Editing an antibody Fv against a DUF4296 domain-containing protein

The target is a DUF4296 domain-containing protein from unclassified Bacteroidota: MKDKLKYIIFSILICCLFACSQNKDNLKKKQSPYILNRDSMINILVDIHLAEAYISYMQNKTANIKSTTKATYDSLLKRHNITIEILDSNLYYYASKPKELENMYQEVIMKITQK

The starting Fv, with its heavy chain (HC) and light chain (LC) each numbered sequentially: VH: QVQLQESGPGLVKPSETLSLTCTVSGGSIRNSFLSWGWIRQPPGKGLEWIGSIYFTGSTNYNPSLKSRVTISVDTSKNQFSLKMNSMTAADTAVYYCARDFSLGSRLTGRIFLFYFDYWGQGTLVTVSS VL: QSALTQPPSVSGAPGQRVAISCTGSSANIGGGSAVHWYQQLPRTAPKLLIYGNDNRPSGVPDRFSGSQSGTSASLVITGLQPEDEADYFCQSLDRSLNAAVFGTGTKVTVL

Structure prediction before any mutation:
Amino acid sequence: MKDKLKYIIFSILICCLFACSQNKDNLKKKQSPYILNRDSMINILVDIHLAEAYISYMQNKTANIKSTTKATYDSLLKRHNITIEILDSNLYYYASKPKELENMYQEVIMKITQK
Amino acid sequence: QVQLQESGPGLVKPSETLSLTCTVSGGSIRNSFLSWGWIRQPPGKGLEWIGSIYFTGSTNYNPSLKSRVTISVDTSKNQFSLKMNSMTAADTAVYYCARDFSLGSRLTGRIFLFYFDYWGQGTLVTVSS
Amino acid sequence: QSALTQPPSVSGAPGQRVAISCTGSSANIGGGSAVHWYQQLPRTAPKLLIYGNDNRPSGVPDRFSGSQSGTSASLVITGLQPEDEADYFCQSLDRSLNAAVFGTGTKVTVL
């Protein structure tokens, strides 16, 4: 009984901490996400597709494709000096503009296949 | 031009597993900008996305069906396949394969844009005792 | 089981204008997810008609147009022709499900 009550109280305290954390997250959301310009986003999309091709090549050659995927994306994020949160925000932003994204993909394909 | 063709049995008994294959011709399934999907339509009713696969083997599934669906790809045959377990009469439908334009990330599993630009002819699957 | 809501049927005489609504939620259309439209002629597979709210693929006549506002989208057919008699489905991406979701479908009848 006493030990059960301790865990119930501890669970309530954890939920209160998560509520405070969510308030901070809501304050963070009021700040505009950093939106990359079109040319920067094209270069990132090129690197994403090259990274995905490398991961695909490695899929049958490694015991741990999850760590290979993470390492490859961490390197991409570092090269472009962005976080995963900035990348996700920009993918959402440009996905909301499908005609512009389609036009950007013409350049992405050209840069990947250019000879 | 790219063409998709479904193949498999038209009749499945209740509780059995449906197995369908889509053969892609006129283009390669090995395309990093596209994925390959399954959609179904019960007779006289609407469309339901089942799931999609990249040629790498990476999949996205409709959450309502995920527990009984497996999609696989065989790049050497230019094919992808659907298996659906525990079939019931409610699963009677025309099953389509399709080519998808999609924007997503293998790191997060999130999809940001998704639409179906080429469809197969469809194959009727009846689930009957 | 979120589906996008469409009227079950609309009708018009040849040459008239018809509009098909597609209503979603903040998890899909209202959250900024693009709306796509498919035409399904009798006994055929669906065919992409409009993508990205308002873009026509090559070969789709300009009498078909799409728009999006708030949680809703609309497909408009002007100059209705007998060959436009078909079922029309909208589709979007639901962010909370991480899934493609289709509309309930609208039968267009040409009188």

Every structure and binding outcome here is a computed prediction, with no affinity measurement behind it.

Step 1. When HC L103F and HC T108P are introduced together into CDR-H3 of the starting design, predicted binding declines. HC Leu103 rests against target Leu91, and the larger phenylalanine also reaches target Leu45, Ala95, Leu101 and Tyr105. However, the proline gives up the threonine's contact with target Ile84, HC Leu107 leaves that residue too, and LC Arg95 leaves target Tyr92. Proline may distort the loop, but the two effects cannot be separated. The starting design remains the parent.

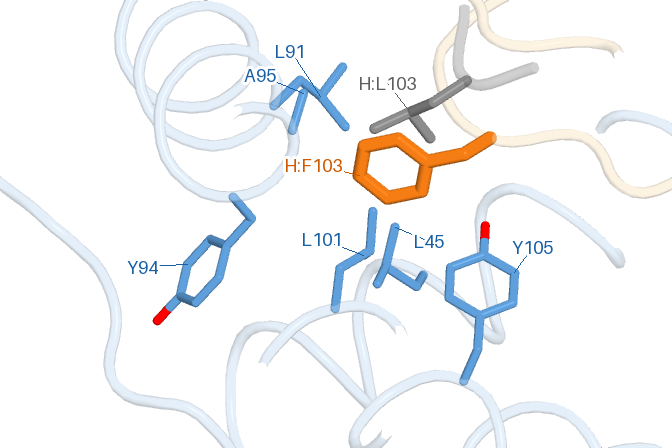
HC L103F among target Leu45, Leu91, Ala95, Leu101 and Tyr105, with the old side chain gray, the new one orange and the target's residues blue. Throughout, dashed lines are the polar contacts of just the one model drawn; only those that persist from model to model count as bonds in the text.

Step 2. Next is HC L103I alone, predicted to bind more loosely than the parent. Where leucine meets target Leu91, the isoleucine variant cannot be placed reliably, so its contacts offer no explanation. Isoleucine branches closer to the backbone and might fit awkwardly despite being similarly hydrophobic. Leucine stays.

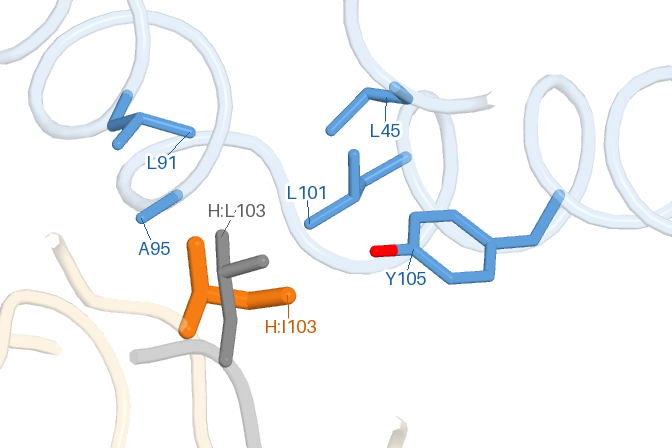
HC L103I with target Leu45, Leu91, Ala95, Leu101 and Tyr105.

Step 3. Consider LC A34V, in CDR-L1, which is predicted to help binding. The alanine only grazes target Pro98, whereas valine settles against target Ser96, and HC Phe101 gains contact with target Glu102. A slightly larger side chain plausibly fills spare room beside the helix. This variant becomes the parent.

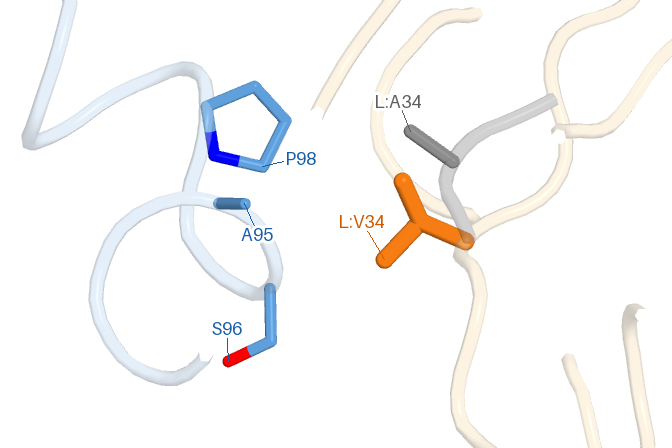
LC A34V beside target Ala95, Ser96 and Pro98.

Step 4. With HC R106T in CDR-H3, the binder's hold is expected to loosen. The arginine lies along target Glu52 and Ile55 and forms a salt bridge with the glutamate. Threonine still touches and hydrogen-bonds to Glu52, but has neither the charge nor the reach. HC Leu107 picks up target Thr69, while HC Phe101 loses target Glu102. The lost charge pairing is a likely cost, and the edit is dropped.

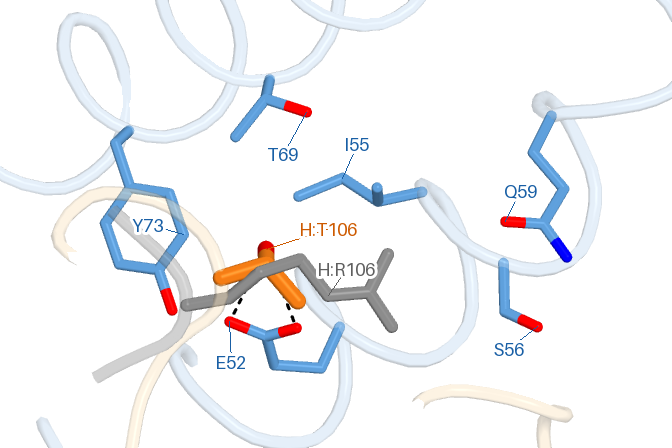
HC R106T with target Glu52, Ile55, Ser56 and Gln59.

Step 5. HC T56I in CDR-H2 gives a binder likely on par with the parent. Both side chains lean on target Ser56, so trading a hydroxyl for more hydrocarbon seems to matter little here. Elsewhere, HC Phe33 gains target Ile112 and HC Phe101 loses target Glu102. The parent is unchanged.

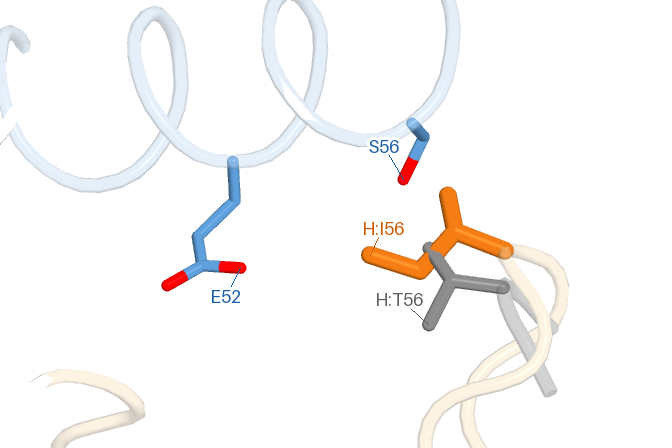
HC T56I near target Glu52 and Ser56.

Step 6. Against the target, the HC F101M variant is predicted to perform far worse than the parent. This CDR-H3 phenylalanine spans target Leu101, Glu102 and Tyr105, while methionine merely brushes Leu101. Hydrophobicity alone seems insufficient: a flexible chain probably cannot stand in for a broad, rigid ring. The edit is discarded.

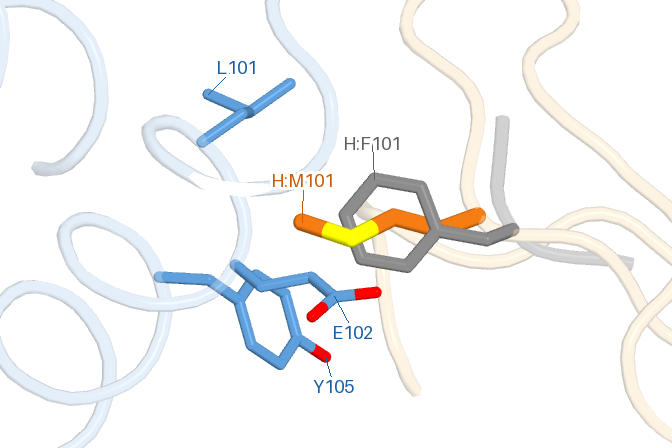
HC F101M facing target Leu101, Glu102 and Tyr105.

Step 7. When HC F112Y is introduced into CDR-H3, predicted binding improves. The phenylalanine sits against target Asp88, Leu91 and Tyr92. Tyrosine preserves that packing and adds a hydrogen bond to Asp88, probably because its hydroxyl gives the carboxylate a partner. The edit is carried forward.

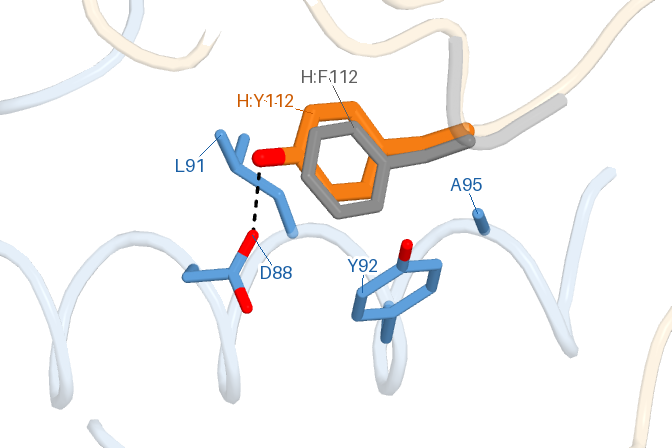
HC F112Y against target Asp88, Leu91 and Tyr92.

Step 8. On to HC S58R in CDR-H2, predicted to bind more tightly than the parent. The serine makes no lasting contact with the target, but arginine is long enough to form a salt bridge with target Glu52, already a partner of HC Arg106. The new charge pair appears to outweigh the lost contact between HC Ser32 and target His49. This is the new parent.

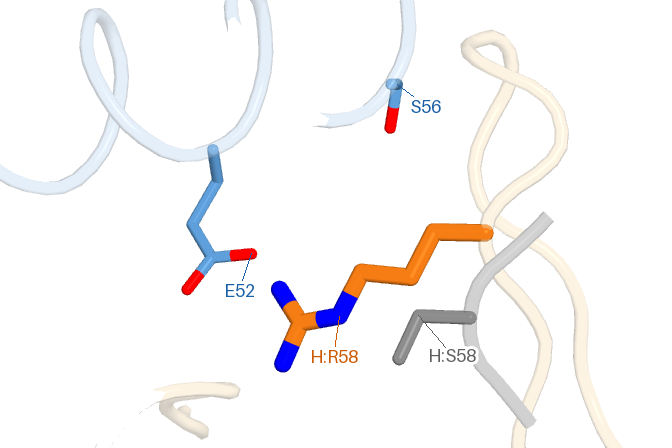
HC S58R with target Glu52 and Ser56.

Step 9. Take HC D100A with HC S105T, a CDR-H3 pair that leaves predicted binding about the same. Neither aspartate nor alanine engages the target at HC position 100. At HC position 105, serine's hydrogen bond to target Tyr73 gives way to threonine packing against target Ile48, and HC Leu107 gains target Leu77. These changes may offset one another, though neither edit is isolated. Neither is kept.

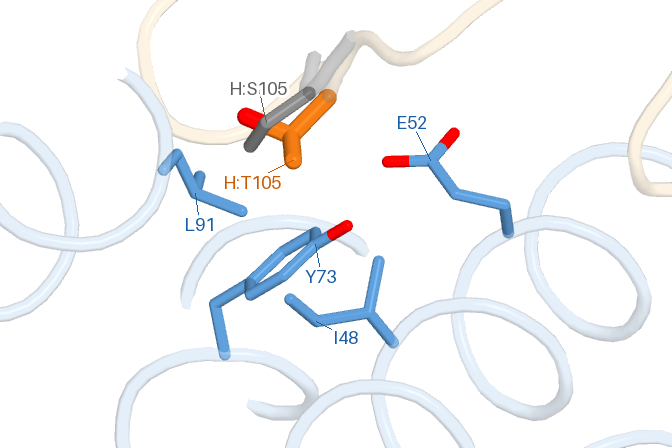
HC S105T with target Ile48, Glu52, Tyr73 and Leu91.

Step 10. With both HC T56Q and HC R106N present, the hold on the target is expected to loosen. Glutamine still touches target Ser56 but lacks the hydrogen bond that threonine makes in this parent. Asparagine hydrogen-bonds to target Glu52, yet forfeits arginine's salt bridge and its contacts with target Ile55 and Ser56. HC Phe101 also loses target Leu101. The result agrees with step 4 in suggesting a need for arginine, although the glutamine may contribute. Both edits are dropped.

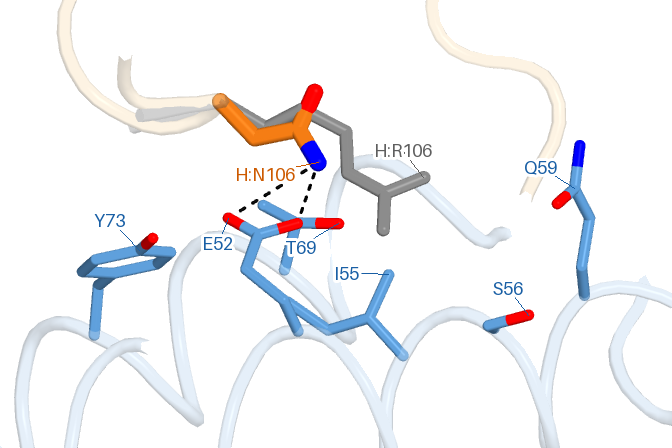
HC R106N with target Glu52, Ile55 and Ser56.

Step 11. HC G104L in CDR-H3 makes a likely poorer binder than the parent. Glycine skims target Ile48, and leucine finds no stable contact. Hydrogen bonds disappear between HC Thr56 and target Ser56, and between HC Arg106 and the target Glu52 backbone, although HC Thr56 still touches its partner and HC Phe33 gains target Ile112. The loop may need glycine's backbone freedom or small size, and glycine stays.

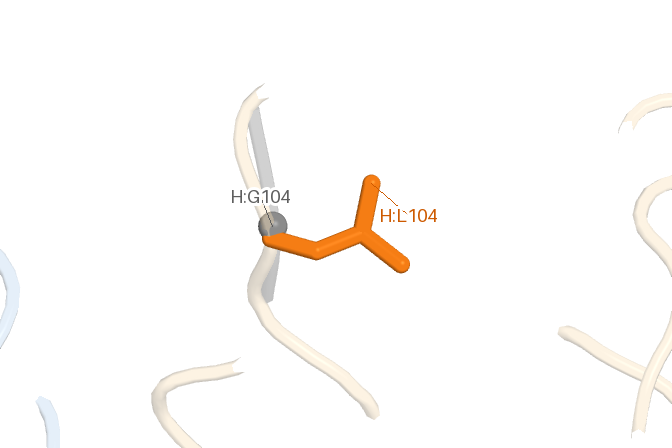
HC G104L, with no target residue close enough to be drawn.

Step 12. The variant combining HC F114Q in CDR-H3 with LC S33N in CDR-L1 is predicted to perform better than the parent. HC position 114 has no consistent target contact before or after. The LC asparagine just reaches target Tyr92, which serine does not, and HC Leu103 gains target Leu101. These small changes do not clearly explain the gain, and neither edit can claim it alone. Both are carried forward.

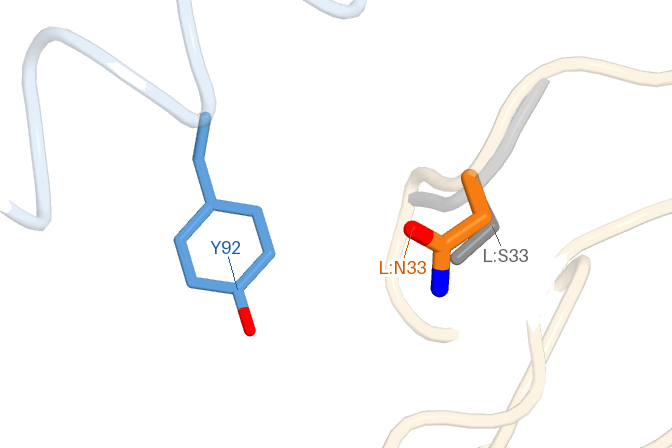
LC S33N near target Tyr92.

Step 13. When HC Y112T is introduced into the parent, predicted binding declines sharply. Threonine retains contact with target Tyr92 but loses target Leu91 and both the packing and the hydrogen bond at target Asp88. HC Ser105 and HC Arg106 also lose hydrogen bonds, and new packing elsewhere, including HC Thr108 against target Asp88, does not compensate. Read with step 7, this suggests the hydroxyl needs the ring to fill the space and position it. Tyrosine stays.

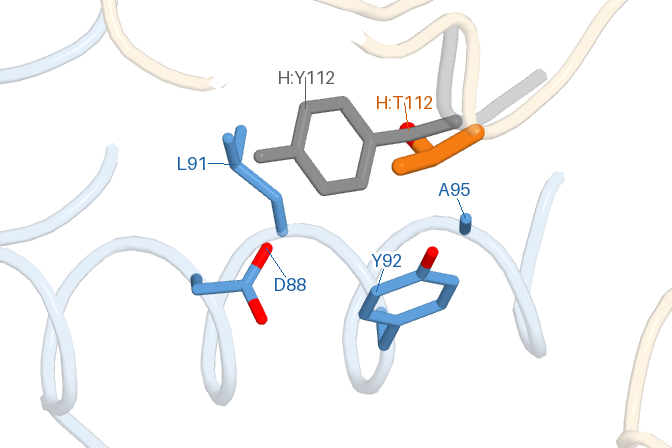
HC Y112T with target Asp88, Leu91 and Tyr92.

Step 14. Now LC G52Y in CDR-L2, predicted to bind far more loosely than the parent. Glycine hardly meets target Pro98, while tyrosine presses against target Ser96, Lys97 and Pro98 and hydrogen-bonds to the target Ala95 backbone. CDR-H3 gains contacts with target Tyr73, Leu77 and Ala95, but HC Phe101 loses target Glu102, HC Leu103 loses target Leu101, and HC Thr56 loses its hydrogen bond. The bulky ring may shift the whole Fv, so new contacts need not mean a better fit. The edit is discarded.

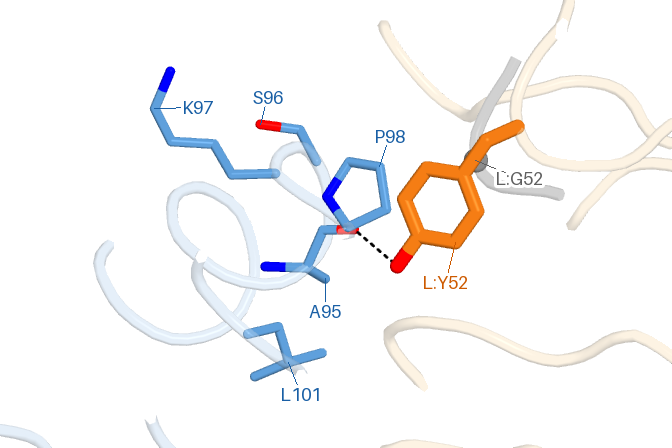
LC G52Y beside target Ala95, Ser96, Lys97 and Pro98.

Step 15. Consider HC F101Y, which makes little difference to predicted binding. Tyrosine keeps phenylalanine's contact with target Glu102 but not those with target Leu101 and Tyr105. Compared with methionine in step 6, this suggests that an aromatic ring matters more than those exact contacts. The parent stands.

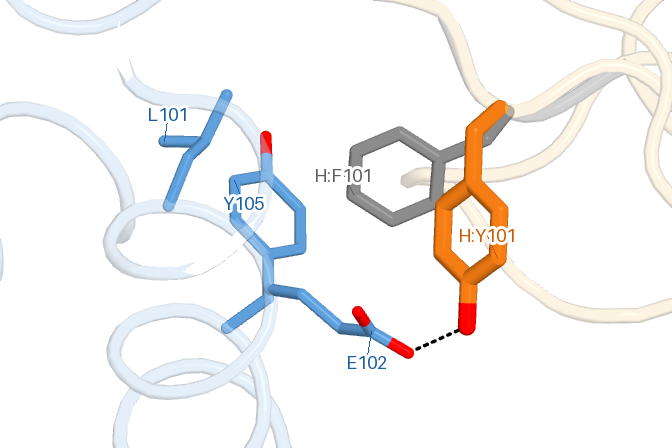
HC F101Y facing target Leu101, Glu102 and Tyr105.

The best design is the one from step 12, carrying HC S58R, HC F112Y, HC F114Q, LC S33N and LC A34V. Its interface is modelled with confidence, and it is predicted to bind far better than the starting design.

Its sequence is: VH: QVQLQESGPGLVKPSETLSLTCTVSGGSIRNSFLSWGWIRQPPGKGLEWIGSIYFTGRTNYNPSLKSRVTISVDTSKNQFSLKMNSMTAADTAVYYCARDFSLGSRLTGRIYLQYFDYWGQGTLVTVSS VL: QSALTQPPSVSGAPGQRVAISCTGSSANIGGGNVVHWYQQLPRTAPKLLIYGNDNRPSGVPDRFSGSQSGTSASLVITGLQPEDEADYFCQSLDRSLNAAVFGTGTKVTVL

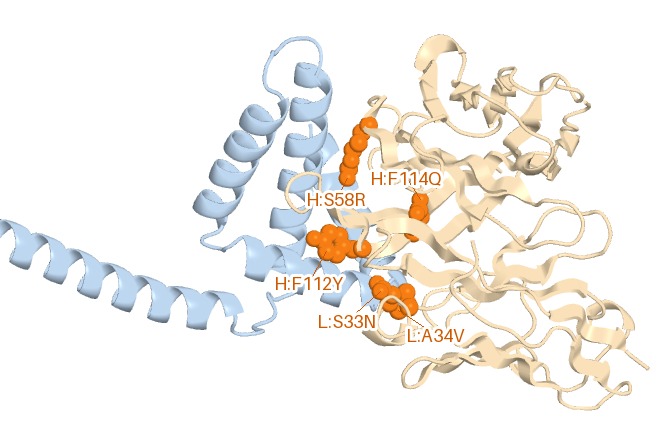
The whole final complex, with the target pale blue, the binder pale orange and the side chains that differ from the start as orange spheres.

Against this helical surface, the predictions favor a CDR-H3 that combines aromatic packing with well-placed charge. They favor an aromatic ring at HC 101 by target Glu102, tyrosine at HC 112 by target Asp88, Leu91 and Tyr92, and arginines at HC 58 and HC 106 for target Glu52. Leucine is preferred at HC 103 by target Leu91, and valine at LC 34 by target Ser96. HC Phe33 against target His49 and Tyr105, and HC Arg110 paired with target Asp88, also support the modelled interface, though neither is varied. The predictions argue against removing the rings at HC 101 and HC 112, putting a short neutral residue at HC 106, or adding bulk at the glycines HC 104 and LC 52.